The target was a DUF4248 domain-containing protein from Bacteroides.

Target sequence: MEEKFKPKSYSKTELSRKYNPHLCDRSAQRTLMKWIEHNKELSEQLICTGFSKMDRLFTPRQVQLIVSFLGEP

Starting nanobody binder, numbered sequentially rather than by an antibody scheme: QVQLQESGGGLVQAGGSLRLSCAASGNTSSIGYMGWYRQAPGKEREFVAAIFPNGGTSYADSVKGRFTISRDNAKNTVYLQMNSLKPEDTAVYYCASRGLRYWGQGTQVTVSS

This is the structural model for those sequences.
């Protein structure tokens, strides 16, 4: 039985692992950030929530926004 | 459950093209994003391309401009058009969905010089 995804706060590493559990942490993080950057509307909306590349944590609102564009992990 | 089946791999000369297909079956309403990954012998699996529910796409830097991912929602099939192939593209290519919860069996792509 697969665990249901919960839209709570996640670190970048934690969310990256959920999207790409078979990549190493560095590659998983790079891939998630690349997916965000390549989805221009998502990137713009994340910036509007106060997100910056320096942040190590996604808030629940930011996680919900990411999931709305990329799909659930 | 969702089942993924890759096809379209093979042997091709450098500079050539191949089109990979990934057919999804089963409970396809639970499919979110779809992606292609590859693994060459002795190397880690790497991200190649993804297509997201809203139609957005993302590519690894090494394939950008040469590979194109697309989707046919009526057939629940994702394609990877691979142009200008290089020997370094040689790998087993895997289709995957939803945090890599669903994987295909892989299809071998071999690019000869």

All complexes were modeled, and all binding outcomes were predicted from those models rather than measured.

The first variant put phenylalanine in place of the binder's Ser58, a CDR2 residue that lay against the target's Trp35 and His38 and hydrogen-bonded to the histidine. The computed result was weaker binding than that of the starting design, which remained the reference. The variant could not be placed reliably on the target. A phenyl ring cannot replace the serine's hydrogen bond and was probably too bulky here.

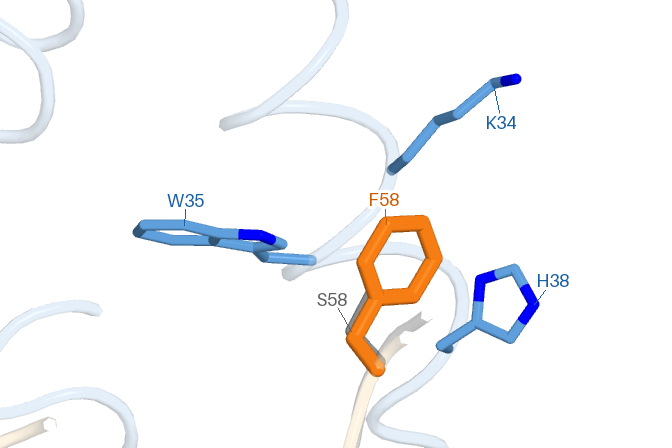
Phenylalanine (new side chain, orange) in place of Ser58 (old side chain, gray), with target Lys34, Trp35 and His38 (blue). In every panel, a dashed line is a polar contact in that particular model; the text counts only contacts that most of the models share.

Next came alanine in place of Phe52, whose ring rested on the target's Trp35 and Leu70 from CDR2. This variant was predicted to bind far worse and was dropped. No dependable binding arrangement emerged, suggesting that a methyl group could not cover this hydrophobic patch.

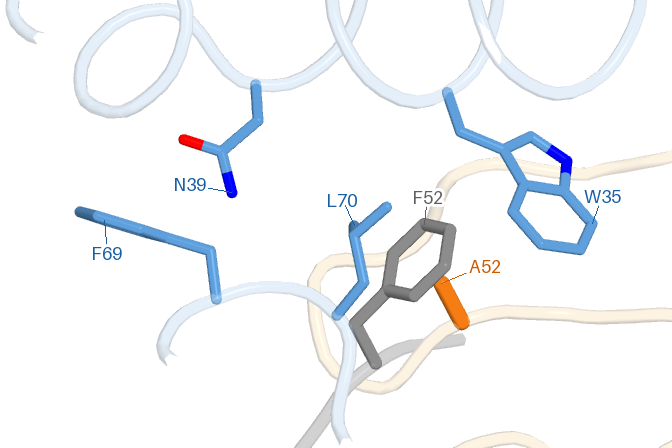
Alanine in place of Phe52, with target Trp35, Asn39, Phe69 and Leu70.

In CDR1, valine was tried in place of Tyr33, which contacted the target's Tyr19 and Trp35 and hydrogen-bonded to the Tyr19 backbone. On balance, predicted binding was essentially unaffected, and tyrosine stayed. Valine kept only the Trp35 contact, while the binder's Tyr37 gained one with target Leu23. The tyrosine's hydrogen bond appeared dispensable.

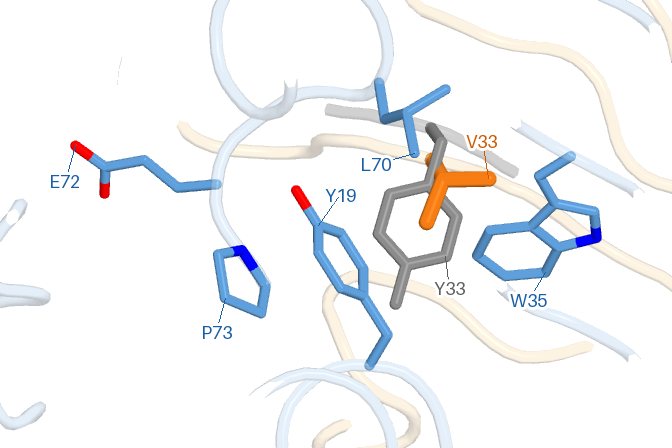
Valine in place of Tyr33, with target Tyr19, Trp35, Leu70, Glu72 and Pro73.

Valine then went in place of Asn54, a CDR2 residue that only grazed the target's Phe69. Applied to this binder, the mutation was predicted to be neutral and was not kept. Valine settled against Phe69, but this contact, perhaps too peripheral, brought no evident benefit.

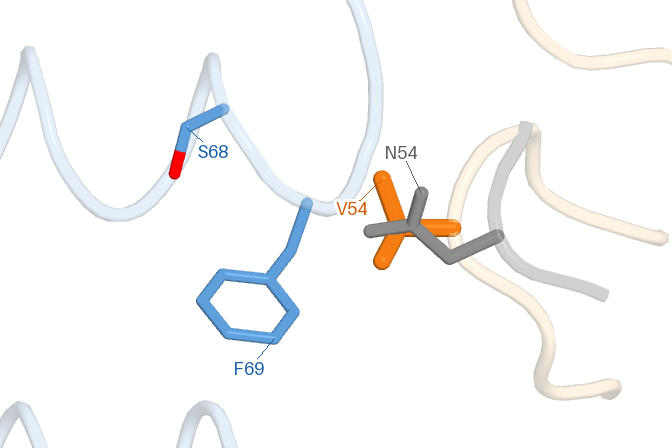
Valine in place of Asn54, with target Ser68 and Phe69.

Valine was also tried in place of Tyr59, which had only fleeting contact from CDR2 with the target's Lys34 and His38. Next to the reference, the variant was expected to bind about equally well, so the reference stood. Valine engaged those residues just as loosely, and a new hydrogen bond from binder Tyr102 to target Glu2 made no apparent difference.

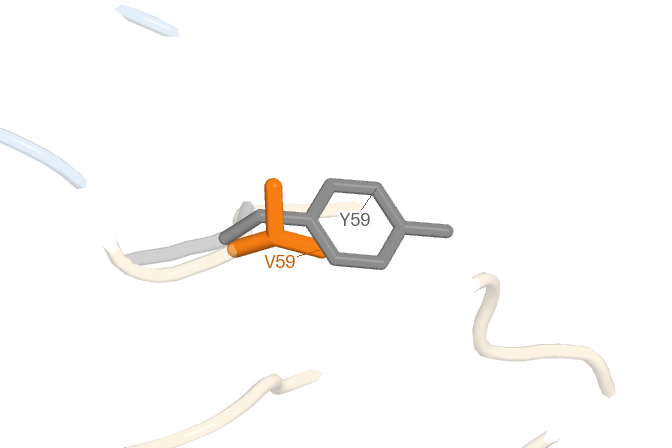
Valine in place of Tyr59, with no target residue near enough to be drawn.

The same loose contact with target Lys34 and His38 was altered again, with tryptophan in place of Tyr59. The calculation gave tighter binding, and this variant became the reference. Trp59 lay against His38 and hydrogen-bonded to it through its own backbone, while binder Tyr37 picked up target Leu23. The broad indole may have steadied this stretch of CDR2 against the target helix as neither tyrosine nor valine could.

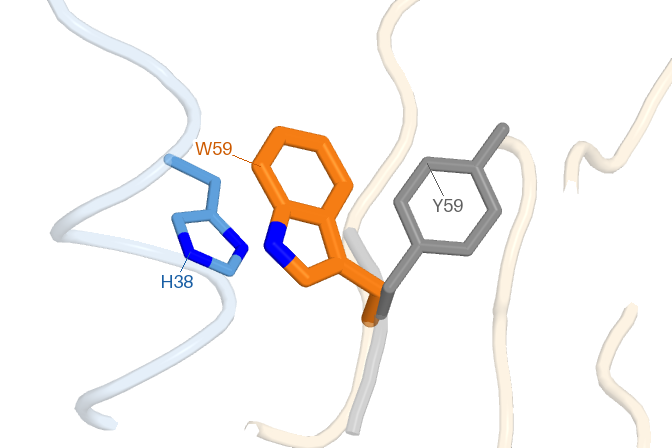
Tryptophan in place of Tyr59, with target His38.

In CDR3, methionine was put in place of Leu100, which touched the target's Pro21 and His22. This variant was predicted to bind better and became the reference, carrying Trp59 and Met100 forward. Methionine retained only the His22 contact. Its flexible, unbranched chain might have fitted the target loop more easily, but the contacts did not explain the gain.

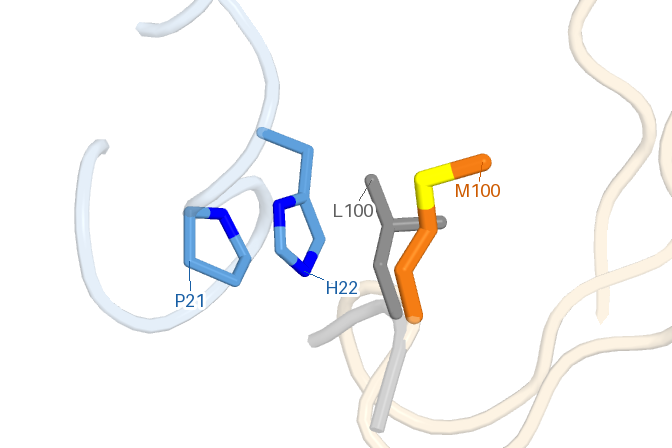
Methionine in place of Leu100, with target Pro21 and His22.

Alanine in place of Phe52 was revisited in this background, where the ring still covered target Trp35 and Leu70. The predicted result was much poorer binding, and Phe52 stayed. Once more the model found no convincing complex, so the gains elsewhere apparently could not compensate for the missing ring.

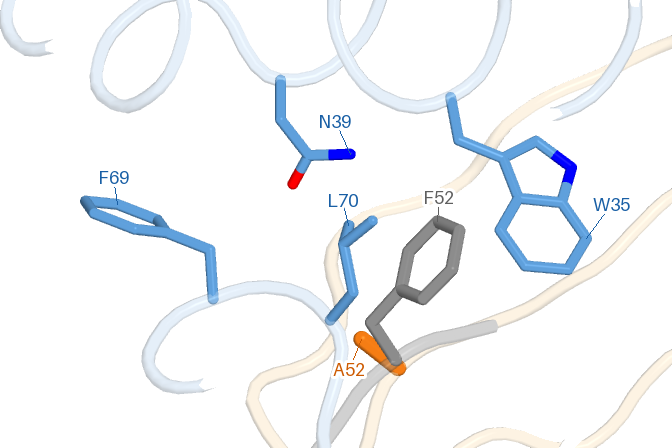
Alanine in place of Phe52, laid onto the earlier design's pose, with target Trp35, Asn39, Phe69 and Leu70.

Asparagine was then put in place of Ser58, still nestled against target Trp35 and His38 and hydrogen-bonded to the latter. The mutation was predicted to be highly detrimental and was discarded. Asparagine preserved those interactions and also touched target Lys34, hydrogen-bonding to its backbone, but neighboring Trp59 in the binder lost its backbone bond to His38. The larger side chain may have pushed CDR2 out of position, at a cost its added contacts could not repay.

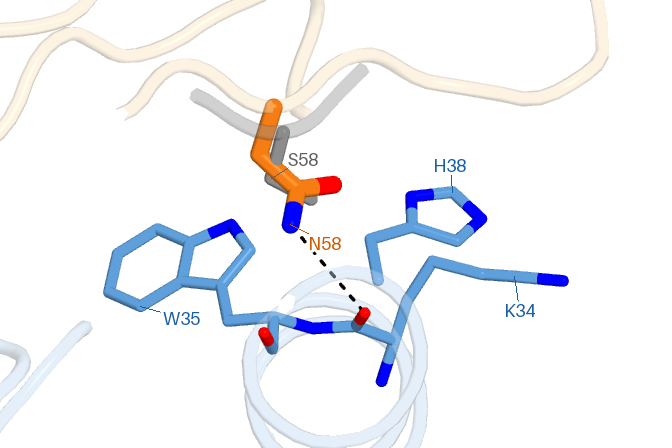
Asparagine in place of Ser58, with target Lys34, Trp35 and His38.

A double variant combined aspartate in place of Ser58 with glutamate in place of Arg101. The serine had engaged target Trp35 and His38, and the CDR3 arginine had hydrogen-bonded to the backbone of target Pro73. Compared with the reference, predicted binding was far worse, and neither mutation was kept. The binder had no well-defined placement. Added negative charge may have suited neither site, but this variant could not apportion the loss.

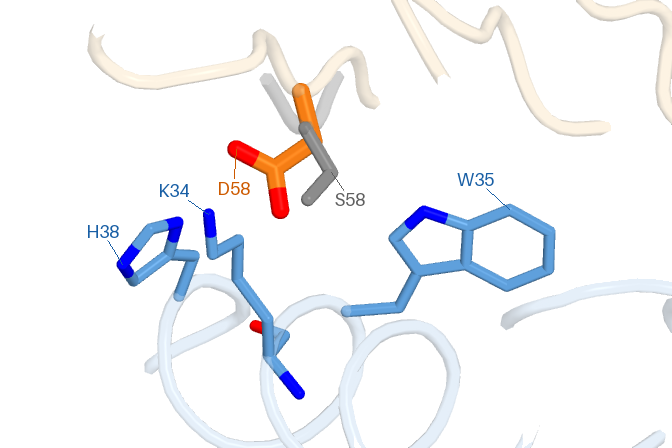
Aspartate in place of Ser58, one of the paired mutations, with target Lys34, Trp35 and His38.

Asparagine was next tried in place of Ser30, a CDR1 residue with no lasting contact with the target. Computed binding was essentially unaltered, and serine stayed. Asparagine found no stable partner either, as expected for a position outside the interface.

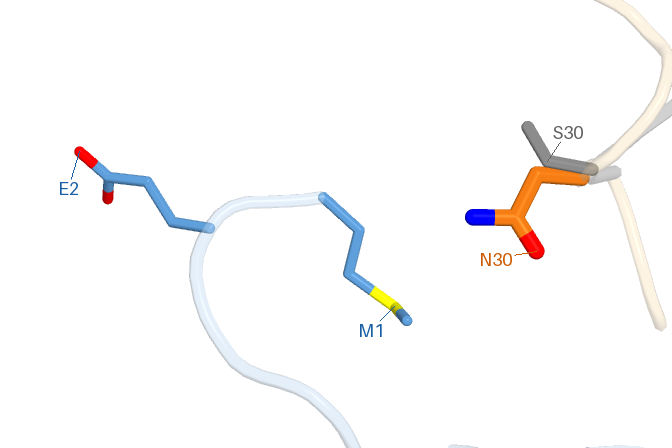
Asparagine in place of Ser30, with target Met1 and Glu2.

Another pair placed leucine in place of Tyr33 and threonine in place of Arg101. The tyrosine had contacted target Tyr19 and Trp35, and the two residues had hydrogen-bonded to the backbones of target Tyr19 and Pro73, respectively. This variant was predicted to bind about the same and was set aside. Leucine kept both aromatic neighbors, threonine made no persistent contact, and binder Arg45 lost touch with target Leu23. Both hydrogen bonds were gone, so neither seemed essential.

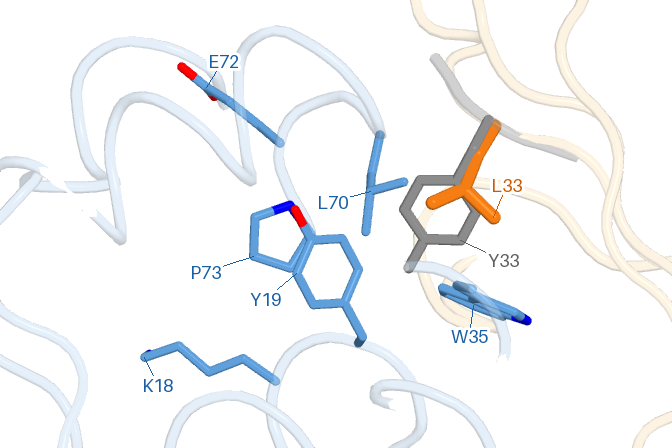
Leucine in place of Tyr33, one of the paired mutations, with target Lys18, Tyr19, Trp35, Leu70, Glu72 and Pro73.

Leucine was then tried in place of Asn54, which in this reference brushed the target's Asn39 and Phe69. The net prediction was little change in binding, and asparagine stayed. Like valine, leucine leaned on Phe69, reinforcing the inference that hydrophobic contact there was worth little.

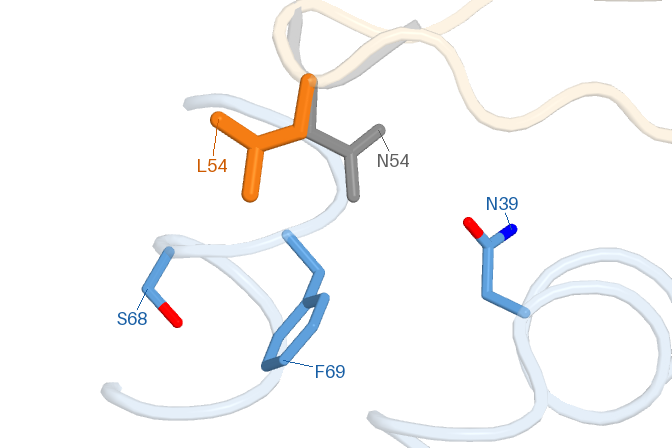
Leucine in place of Asn54, with target Asn39, Ser68 and Phe69.

Proline in place of Ser58 again changed the residue that touched target Trp35 and hydrogen-bonded to His38. In this binder, the mutation was predicted to be detrimental and was not retained. Proline touched both residues but made no hydrogen bond. Nearby, binder Ala50 and Pro53 lost their respective contacts with target Trp35 and Leu70, while binder Asn54 met target Phe69 and bonded to its backbone. The rigid ring seemed to have shifted CDR2 away from the hydrophobic patch.

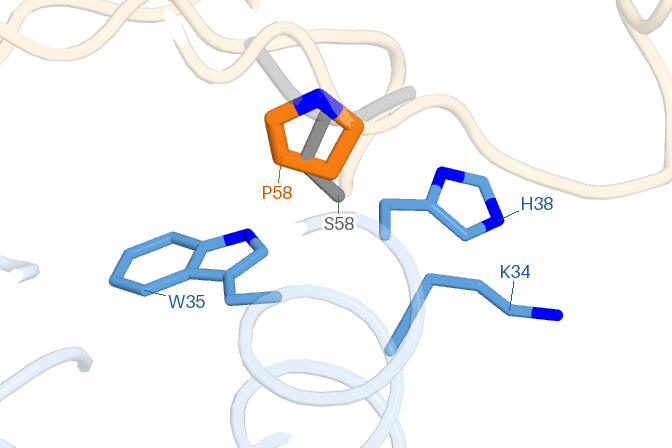
Proline in place of Ser58, with target Lys34, Trp35 and His38.

Tyrosine in place of Phe52 added a hydroxyl to the ring lying on target Trp35 and Leu70. Next to the reference, this variant was expected to bind far worse, and it was dropped. The modeled complex was uncertain. An aromatic ring alone was evidently insufficient, perhaps because the hydroxyl had neither room nor a polar partner.

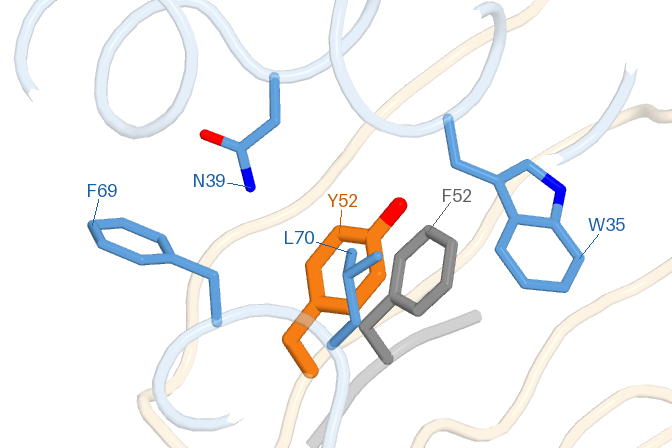
Tyrosine in place of Phe52, with target Trp35, Asn39, Phe69 and Leu70.

Valine in place of Phe52 offered the same target pair, Trp35 and Leu70, a branched aliphatic group. Computed binding was much weaker, and phenylalanine was retained. Again, no trustworthy placement was found. Together with alanine and tyrosine, this suggested a site that needed both the reach and the wholly nonpolar ring of phenylalanine.

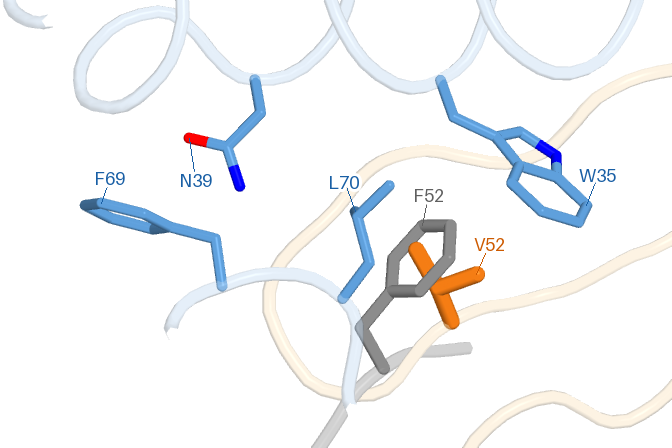
Valine in place of Phe52, with target Trp35, Asn39, Phe69 and Leu70.

Aspartate in place of Ser58 was then examined alone, at the contact with target Trp35 and His38. The variant was predicted to bind far worse and was discarded. Aspartate kept the serine's interactions, including the hydrogen bond, but binder Trp59 lost both its backbone bond and its packing with His38. This mutation could therefore have accounted for the loss in the earlier double variant. Every replacement for Ser58 had been larger and had fared worse, pointing to a tight space.

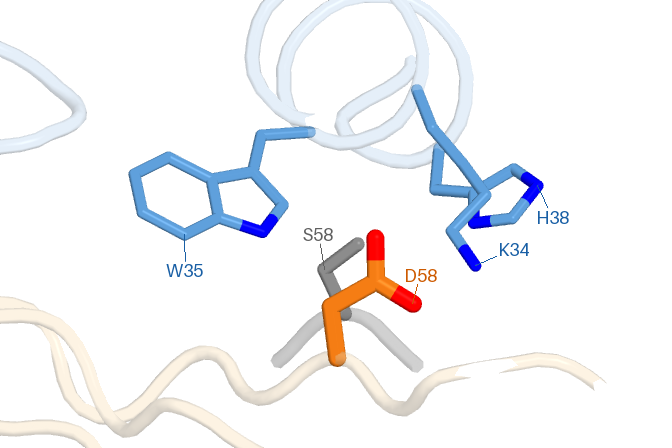
Aspartate in place of Ser58, with target Lys34, Trp35 and His38.

Arginine in place of Tyr33 was combined with asparagine in place of Gly56. The tyrosine had rested on target Tyr19 and Trp35, bonding to the Tyr19 backbone, while the CDR2 glycine had scarcely reached target Asn39. Overall, predicted binding improved, and the variant became the reference with both mutations. Arg33 kept the aromatic contacts and exchanged the Tyr19 bond for hydrogen bonds to the backbones of target Leu70 and Glu72. Asn56 lay against Asn39 and hydrogen-bonded to it. Arginine's long stem and polar tip plausibly suited a site bordered by both rings and backbone carbonyls, but neither mutation could be credited alone.

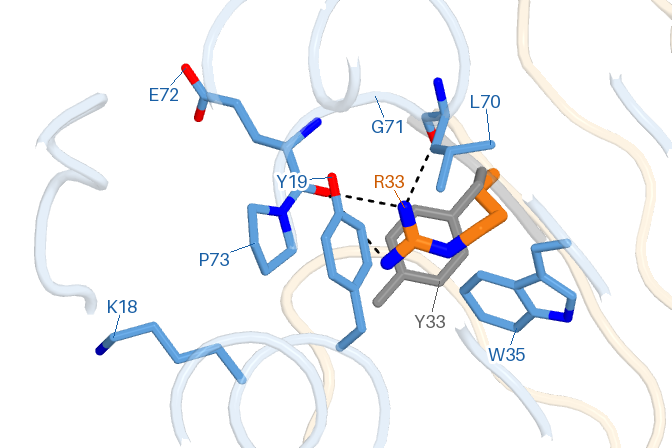
Arginine in place of Tyr33, one of the paired mutations, with target Lys18, Tyr19, Trp35, Leu70, Gly71, Glu72 and Pro73.

Tyrosine was then restored in place of both Arg33 and Trp59. The arginine had spanned target Tyr19, Trp35 and the Leu70 and Glu72 backbones, and Trp59 had held target His38. Together, the mutations were predicted to be strongly detrimental, and the reference stood. Tyr33 recovered its original interactions but lacked the arginine's hydrogen bonds, while Tyr59 only skimmed target Lys34 and His38. The loss supported the joint value of Arg33 and Trp59 without separating their contributions.

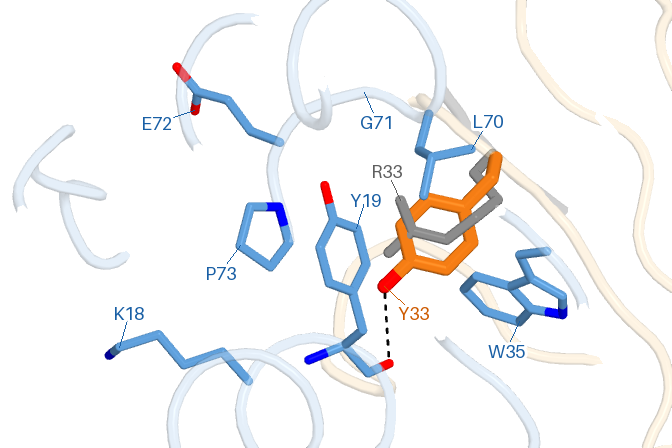
Tyrosine in place of Arg33, one of the paired mutations, with target Lys18, Tyr19, Trp35, Leu70, Gly71, Glu72 and Pro73.

The best design overall thus carried Arg33, Asn56, Trp59 and Met100. It was predicted to bind far better than the starting nanobody, and its interface was modeled with confidence.

Final sequence: QVQLQESGGGLVQAGGSLRLSCAASGNTSSIGRMGWYRQAPGKEREFVAAIFPNGNTSWADSVKGRFTISRDNAKNTVYLQMNSLKPEDTAVYYCASRGMRYWGQGTQVTVSS

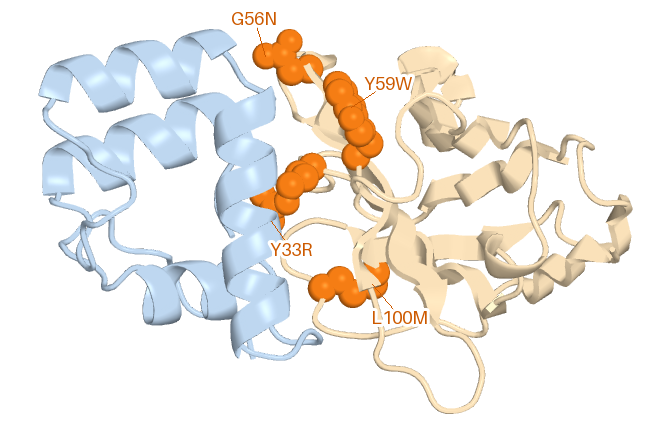
The final complex, with the target in pale blue, the binder in pale orange and side chains differing from the start as orange spheres.

The predictions favored a binder built around the target's Trp35 and His38. Binder Phe52 covered Trp35 and Leu70, with Phe47 and Ala50 also meeting the tryptophan. His38 was best served by a small hydrogen-bonding serine at binder position 58 and a tryptophan at 59. Arg33 and Asn56, favored as a pair, added polar links to the target's Leu70 and Glu72 backbones and to Asn39. Methionine was preferred to leucine at 100, although it had no clear contact in the final model. Salt bridges from binder Asp61 and Arg98 to target Lys34 and Glu72, and framework contacts from Tyr37, Glu44, Arg45 and Trp103 to the target loop between Asn20 and Cys24, completed the interface but were never tested by mutation.

The predictions argued against shrinking or hydroxylating Phe52, and against a larger, acidic or rigid residue at 58. They offered little reward for the changes tried at 30 and 54. Above all, they favored new contacts that left the fit of CDR2 against the target's Trp35 and His38 intact.